The target is a DUF4286 domain-containing protein.

Target sequence: MTEPRQTHMVFVDIDPEEEAAFDDWYDNTHLPQILACPGWLDARREKCLEGGPRHVAIYTITGPEAYETPEFDAIKGFGPFTDRIRNFRRVRLTNN

Starting minibinder sequence: MAKKKKTVELEASEGETFSKEDEQRLVEALGNPAMAKIVLDQIKEQSGGKKRKFRIVIEDDELN

Every structure described here, and every gain, loss or lack of change in binding, is a computational estimate rather than a measurement.

## Threonine at position 57

The first mutant has threonine in place of Val57, a residue of the binder's second strand whose backbone hydrogen-bonds to that of target Arg92. Computed binding is essentially unchanged, and the starting design remains the parent. Threonine makes the same backbone bond, and its similar branched shape probably suits the strand equally well.

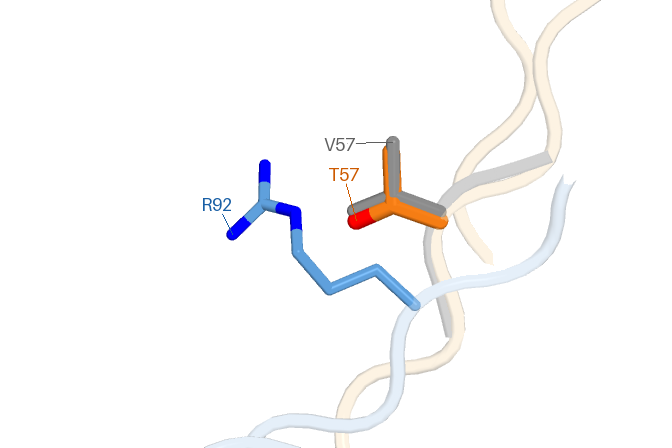
Threonine in place of Val57 beside target Arg92, with the old side chain gray, the new one orange and the target's residues blue. Dashes in these pictures mark polar contacts in a single prediction; the text goes by what most predictions agree on, which may be fewer bonds.

## Serine at position 55

Serine goes in place of Arg55, which pairs backbone to backbone with target Thr94. Predicted affinity holds steady, so the parent is retained. Serine keeps the pairing and adds a hydrogen bond to target Asn96, which may be worth little more than the bonds to water it replaces.

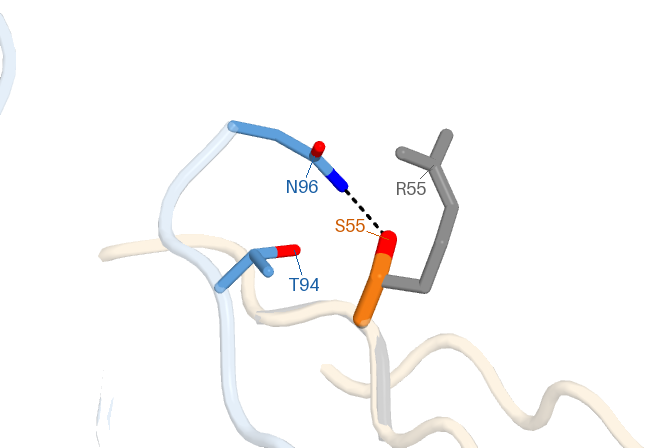
Serine in place of Arg55, with target Thr94 and Asn96.

## Histidine at 54, alanine at 63

This mutant has histidine in place of Phe54, which rests against target Asn95, and alanine in place of Leu63, a loop residue lying against target Tyr67 and Arg90. The pair is predicted to destabilize the complex and is dropped. His54 only grazes target Thr94 and Asn95, and Ala63 scarcely reaches target Phe88. Lost packing is a likely cause, but this mutant alone cannot say at which position.

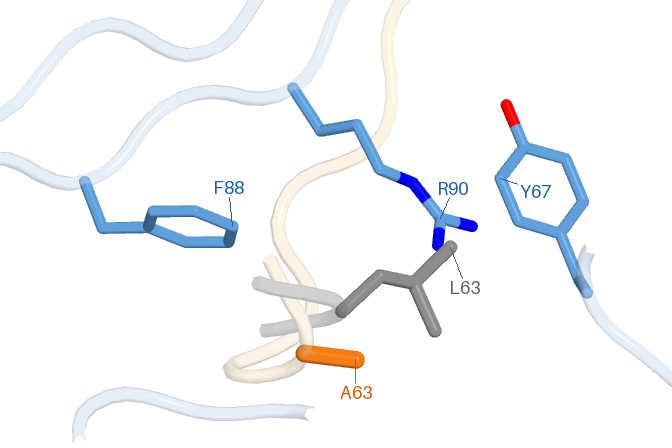
Alanine in place of Leu63, with target Tyr67, Phe88 and Arg90.

## Lysine at position 55

Lysine is tried in place of Arg55, the backbone partner of target Thr94. The computed effect is neutral, and the parent stays. Lysine preserves both the positive charge and the pairing, consistent with a position that contributes mainly through its backbone.

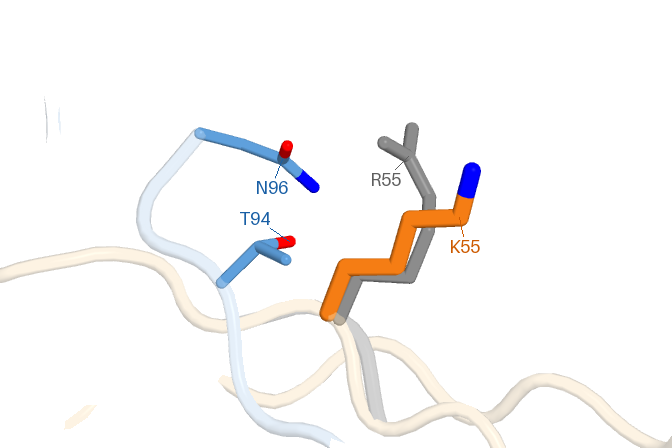
Lysine in place of Arg55, with target Thr94 and Asn96.

## Valine at 42, leucine at 46

The binder's second helix receives valine in place of Gln42 and leucine in place of Gln46. Gln42 contacts target Thr7, Met9 and Leu93 and hydrogen-bonds to target Arg44, while Gln46 hydrogen-bonds to Thr7. Predicted affinity barely moves, and neither mutation is adopted. Val42 still meets Met9 and Leu93, Leu46 only brushes Thr7 and Leu93, and binder Arg52 settles against target Asn95. The lost hydrogen bonds appear either dispensable or offset by the altered packing.

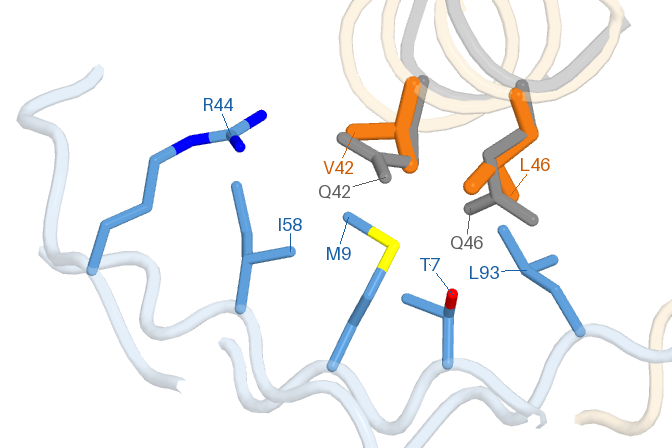
Valine in place of Gln42 and leucine in place of Gln46, with target Thr7, Met9, Arg44 and Leu93.

## Alanine at position 63

Alanine in place of Leu63, the neighbor of target Tyr67 and Arg90, is now the only mutation. Computed binding stays level, and the parent is unchanged. Ala63 has no lasting contact with the target, and binder Glu59 stops packing against Arg90. Since this trimming is tolerated, histidine at 54 probably caused the earlier loss, alone or in combination with it.

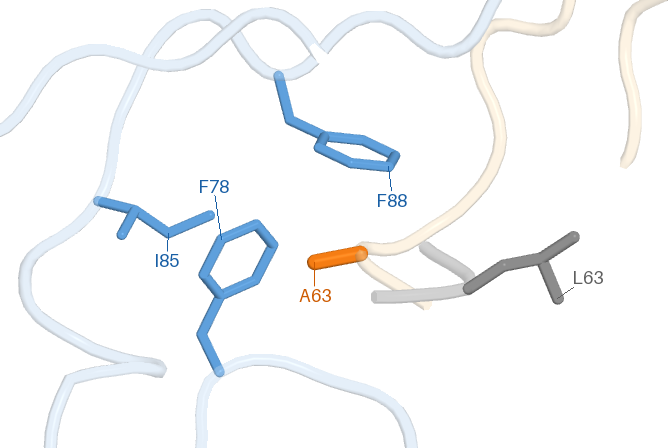
Alanine in place of Leu63, with the old binder overlaid on the new pose near target Phe78, Ile85 and Phe88.

## Glutamate at 55, aspartate at 63

Glutamate goes in place of Arg55, which pairs with target Thr94, and aspartate in place of Leu63, which touches target Tyr67 and Arg90. The mutant is predicted neither to stabilize nor to destabilize the complex and is set aside. Glu55 keeps the backbone pairing, while Asp63 finds no steady partner. Binder Val39 gains contact with target Val91, and binder Asp61 loses its salt bridge to Arg90. Even charge reversal seems acceptable at 55.

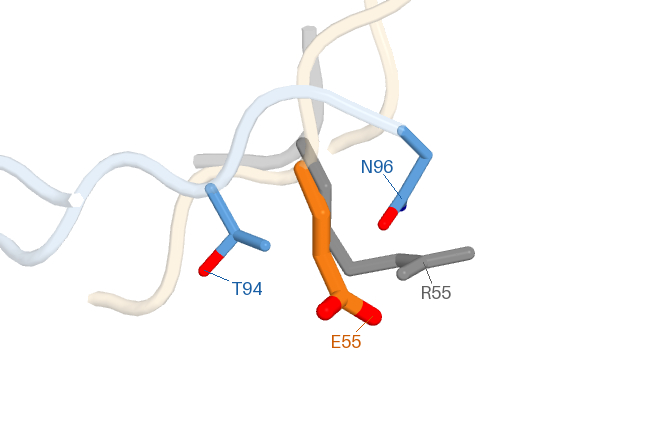
Glutamate in place of Arg55, with target Thr94 and Asn96.

## Tryptophan at position 54

Tryptophan goes in place of Phe54, the strand residue that lies against target Asn95. Predicted affinity increases, and this mutant becomes the parent. Trp54 spreads across target Leu93, Thr94 and Asn95, although binder Gln42 loses its contact with target Thr7. The larger ring probably helps by covering more of the target's strand, which also fits the poorer showing of the mutant with the smaller, more polar histidine.

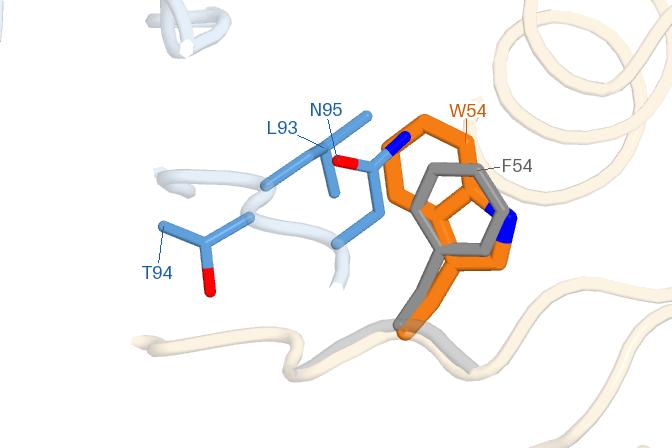
Tryptophan in place of Phe54, with target Leu93, Thr94 and Asn95.

## Glutamate at position 56

The next mutant carries glutamate in place of Ile56, a strand residue in contact with target Leu93. Computed binding goes down sharply, and the mutation is discarded. Glu56 lies against target Val91 and Leu93, so contact itself is not lacking. The likely penalty comes from drawing a carboxylate out of water and setting it against hydrocarbon side chains that cannot compensate its charge.

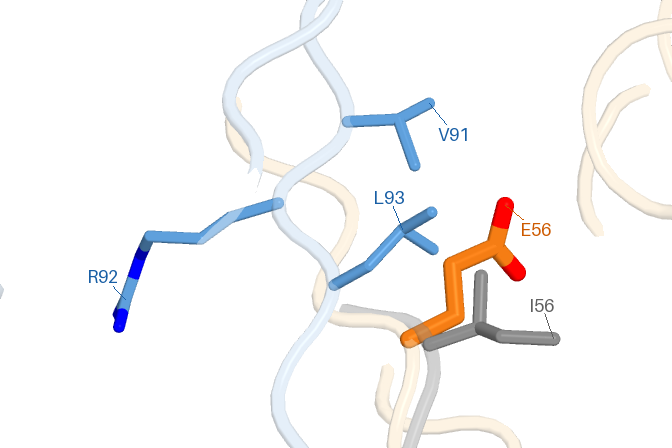
Glutamate in place of Ile56, with target Val91, Arg92 and Leu93.

## Valine at position 56

Valine is tried in place of Ile56, again facing target Leu93. Predicted affinity is about the same, and the parent keeps isoleucine. Valine maintains the contact, although target Arg90 loses its packing with binder Glu59 and its salt bridge with binder Asp61. Set beside glutamate, this suggests that nonpolar character matters more here than exact size.

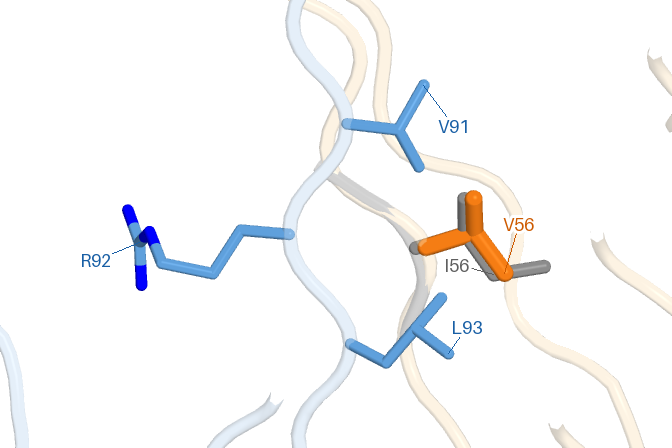
Valine in place of Ile56, with target Val91, Arg92 and Leu93.

## Valine at 42, aspartate at 59

This mutant combines valine in place of Gln42 with aspartate in place of Glu59. Gln42 touches target Met9 and Leu93 and hydrogen-bonds to target Arg44; Glu59 holds target Arg90 through backbone pairing, packing and a salt bridge. The combination is predicted to stabilize the complex, and both mutations join Trp54 in the parent.

Val42 retains the nonpolar contacts, while Asp59 keeps its hold on Arg90 and also forms a salt bridge to target Arg92. Binder Val39, Asp60 and Glu62 gain contacts with target Val91, Phe88 and Arg90, respectively, while binder Asp60 and Asp61 lose their salt bridges to target Arg89 and Arg90. The shorter acid may sit better between the arginines, but neither mutation is tested alone, so the credit belongs to the pair.

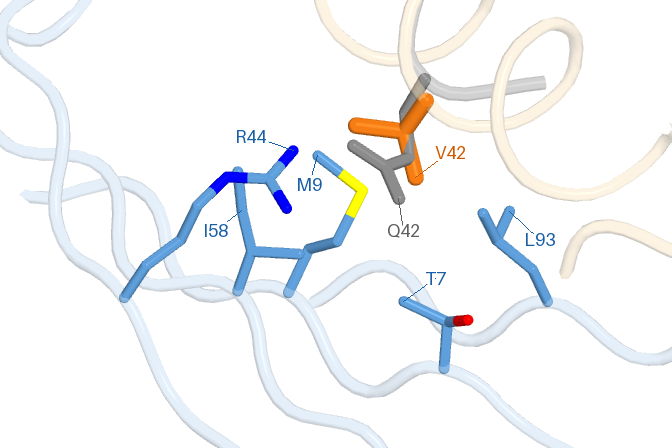
Valine in place of Gln42, with target Thr7, Met9, Arg44 and Leu93.

## Histidine at 4, leucine at 43

Histidine goes in place of Lys4, a loop residue with no persistent target contact, and leucine in place of Ile43, which meets target Leu93 from the second helix. Computed binding goes up, and both mutations are carried forward. His4 has no steady partner either, and Leu43 meets the same Leu93, so the contacts do not explain the gain. Leucine's greater preference for helices is one possible contribution.

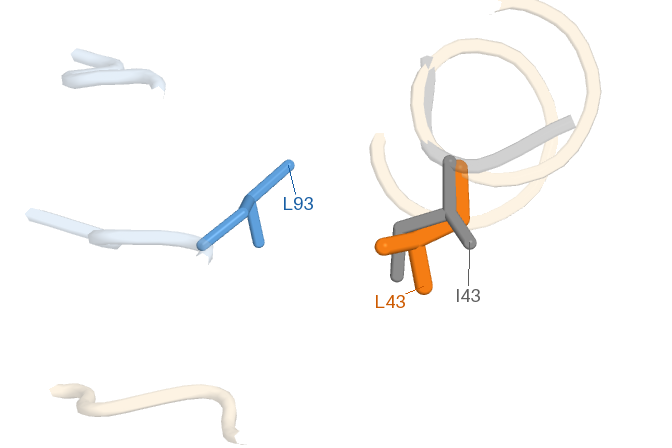
Leucine in place of Ile43, with target Leu93.

## Isoleucine at 57, serine at 59

Isoleucine stands in place of Val57, the backbone partner of target Arg92, and serine in place of Asp59, which forms salt bridges to target Arg90 and Arg92. Predicted affinity decreases, so the parent is kept. Both backbone pairings survive and Ile57 adds packing against Arg92, but Ser59 cannot form salt bridges. Their loss plausibly outweighs the added packing, although contacts also shift elsewhere and the mutations are not separated.

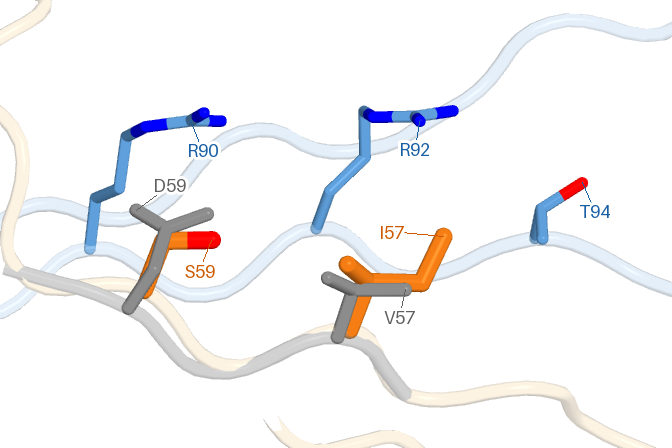
Serine in place of Asp59 and isoleucine in place of Val57, with target Arg90, Arg92 and Thr94.

## Glutamate at 24 and 59

Glutamate goes in place of both Gln24, a first-helix residue without steady target contact, and Asp59, the partner of target Arg90 and Arg92. The mutant is predicted to destabilize the complex and is not retained. Glu24 stays out of the interface. Glu59 keeps the backbone bond and salt bridge to Arg90, but no longer packs against it or bridges to Arg92. With charge at 59 conserved, side-chain length is the likely issue, though an effect from position 24 cannot be excluded.

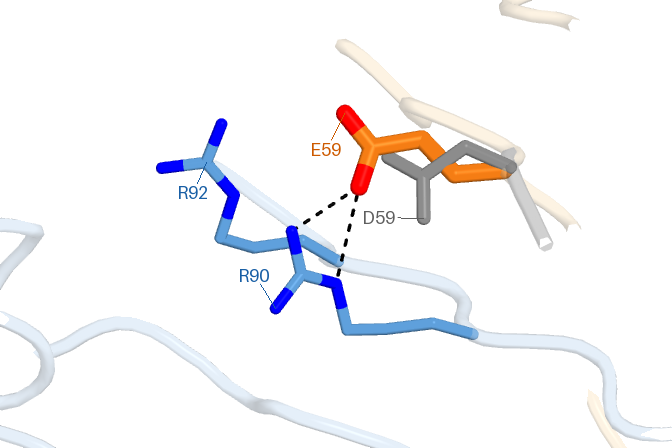
Glutamate in place of Asp59, with target Arg90 and Arg92.

## Serine at 32, arginine at 41

This mutant has serine in place of Asn32, a loop residue hydrogen-bonded to the backbone of target Gly51, and arginine in place of Asp41, a second-helix residue with no regular partner. Computed binding shows little change, and the parent stands. Ser32 reproduces the hydrogen bond. Arg41 forms a salt bridge with target Glu46 but also approaches target Arg44, so attraction and repulsion may cancel.

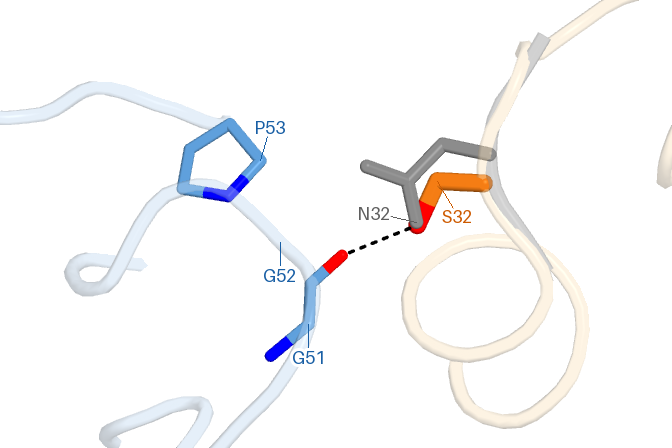
Serine in place of Asn32, with target Gly51, Gly52 and Pro53.

## Arginine at 37, valine at 56

Arginine goes in place of Lys37, a second-helix residue lacking steady target contact, and valine in place of Ile56, which touches target Leu93. Computed binding goes down, and both are dropped. Arg37 remains unengaged and Val56 still touches Leu93. Among other shifts, binder Val39, Asp59 and Asp60 lose packing against target Val91, Arg90 and Phe88, respectively. Valine was neutral in an earlier parent, so the cause could be Arg37, the changed surroundings or both; the contacts do not settle it.

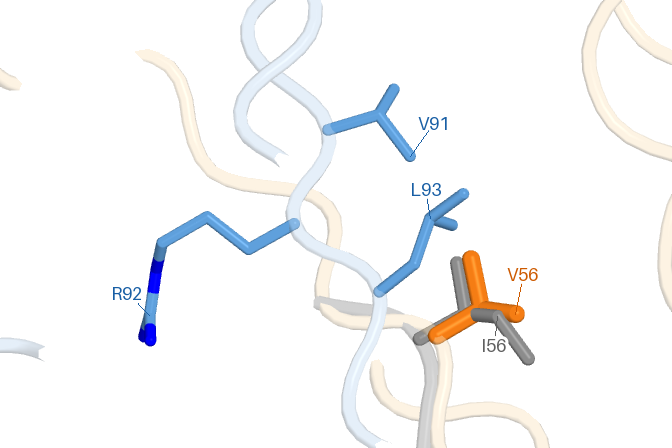
Valine in place of Ile56, with target Val91, Arg92 and Leu93.

## Proline at position 62

Proline is tried in place of Glu62, which leans on target Arg90 from the binder's tail. Predicted affinity is much as before, leaving the parent in place. Pro62 meets target Phe88, and binder Asp61 gains a backbone hydrogen bond with Arg90. Meanwhile binder Asp60 leaves Phe88, and binder Leu63 releases target Gly77 and Phe78. The tail seems to exchange one arrangement for another of similar worth.

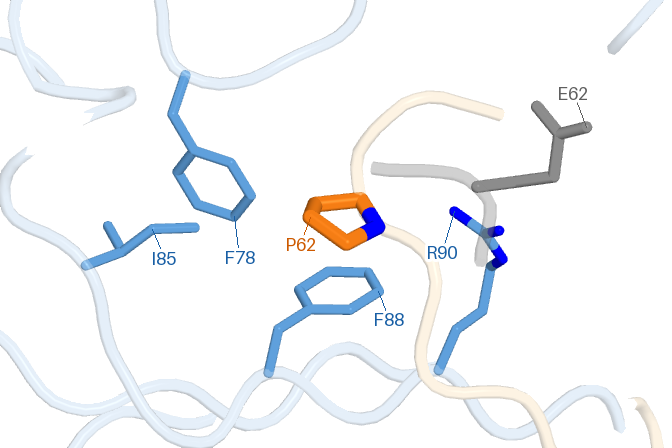
Proline in place of Glu62, with target Phe78, Ile85, Phe88 and Arg90.

## Glutamine at position 58

Glutamine goes in place of Ile58, a strand residue nestled against target Arg89 and Val91. Predicted affinity decreases, and isoleucine stays. Gln58 trades that packing for a hydrogen bond to Arg89, and binder Val39, Asp60 and Asn64 lose contact with target Val91, Phe88 and Tyr67, respectively. The new polar bond apparently cannot repay the lost nonpolar contact.

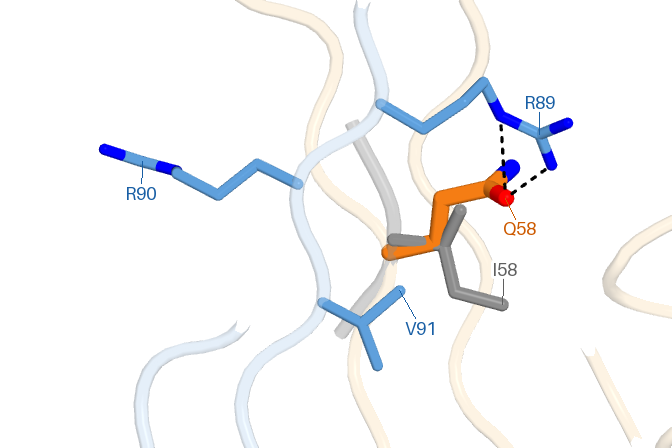
Glutamine in place of Ile58, with target Arg89, Arg90 and Val91.

## The resulting design

The best design has histidine in place of Lys4, valine in place of Gln42, leucine in place of Ile43, tryptophan in place of Phe54 and aspartate in place of Glu59. Its computed binding is far stronger than that of the starting design, and its interface is predicted with confidence.

Final sequence: MAKHKKTVELEASEGETFSKEDEQRLVEALGNPAMAKIVLDVLKEQSGGKKRKWRIVIDDDELN

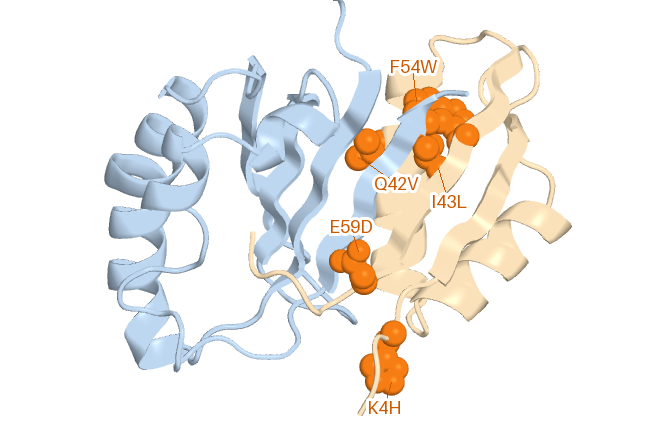
The whole final complex, with the target pale blue, the binder pale orange and the side chains that differ from the start as orange spheres.

## What the target favors

The predictions favor a binder strand that pairs through the backbones of positions 53, 55, 57 and 59 with target Asn96, Thr94, Arg92 and Arg90. Position 55 accepts varied side chains, and 57 accepts threonine. The intervening positions are more selective, favoring a large aromatic ring at 54 and branched nonpolar residues at 56 and 58. At 59, the best-performing designs carry aspartate, which engages both target Arg90 and Arg92.

Beside the strand, the modelled helix lays nonpolar residues at 35, 38, 39, 42 and 43 over a patch including target Met9, Phe11, Val91 and Leu93. Positions 35, 38 and 39 are untested, and valine at 42 and leucine at 43 are favored only as parts of double mutants. The tail tolerates the changes tried at 62 and, in the starting design, at 63.

The predictions argue most strongly against an acid at 56, then against a polar residue at 58, and more tentatively against histidine at 54 or replacing the aspartate at 59. They give little reward to an extra hydrogen bond or salt bridge for its own sake, particularly one that costs packing or brings like charges together.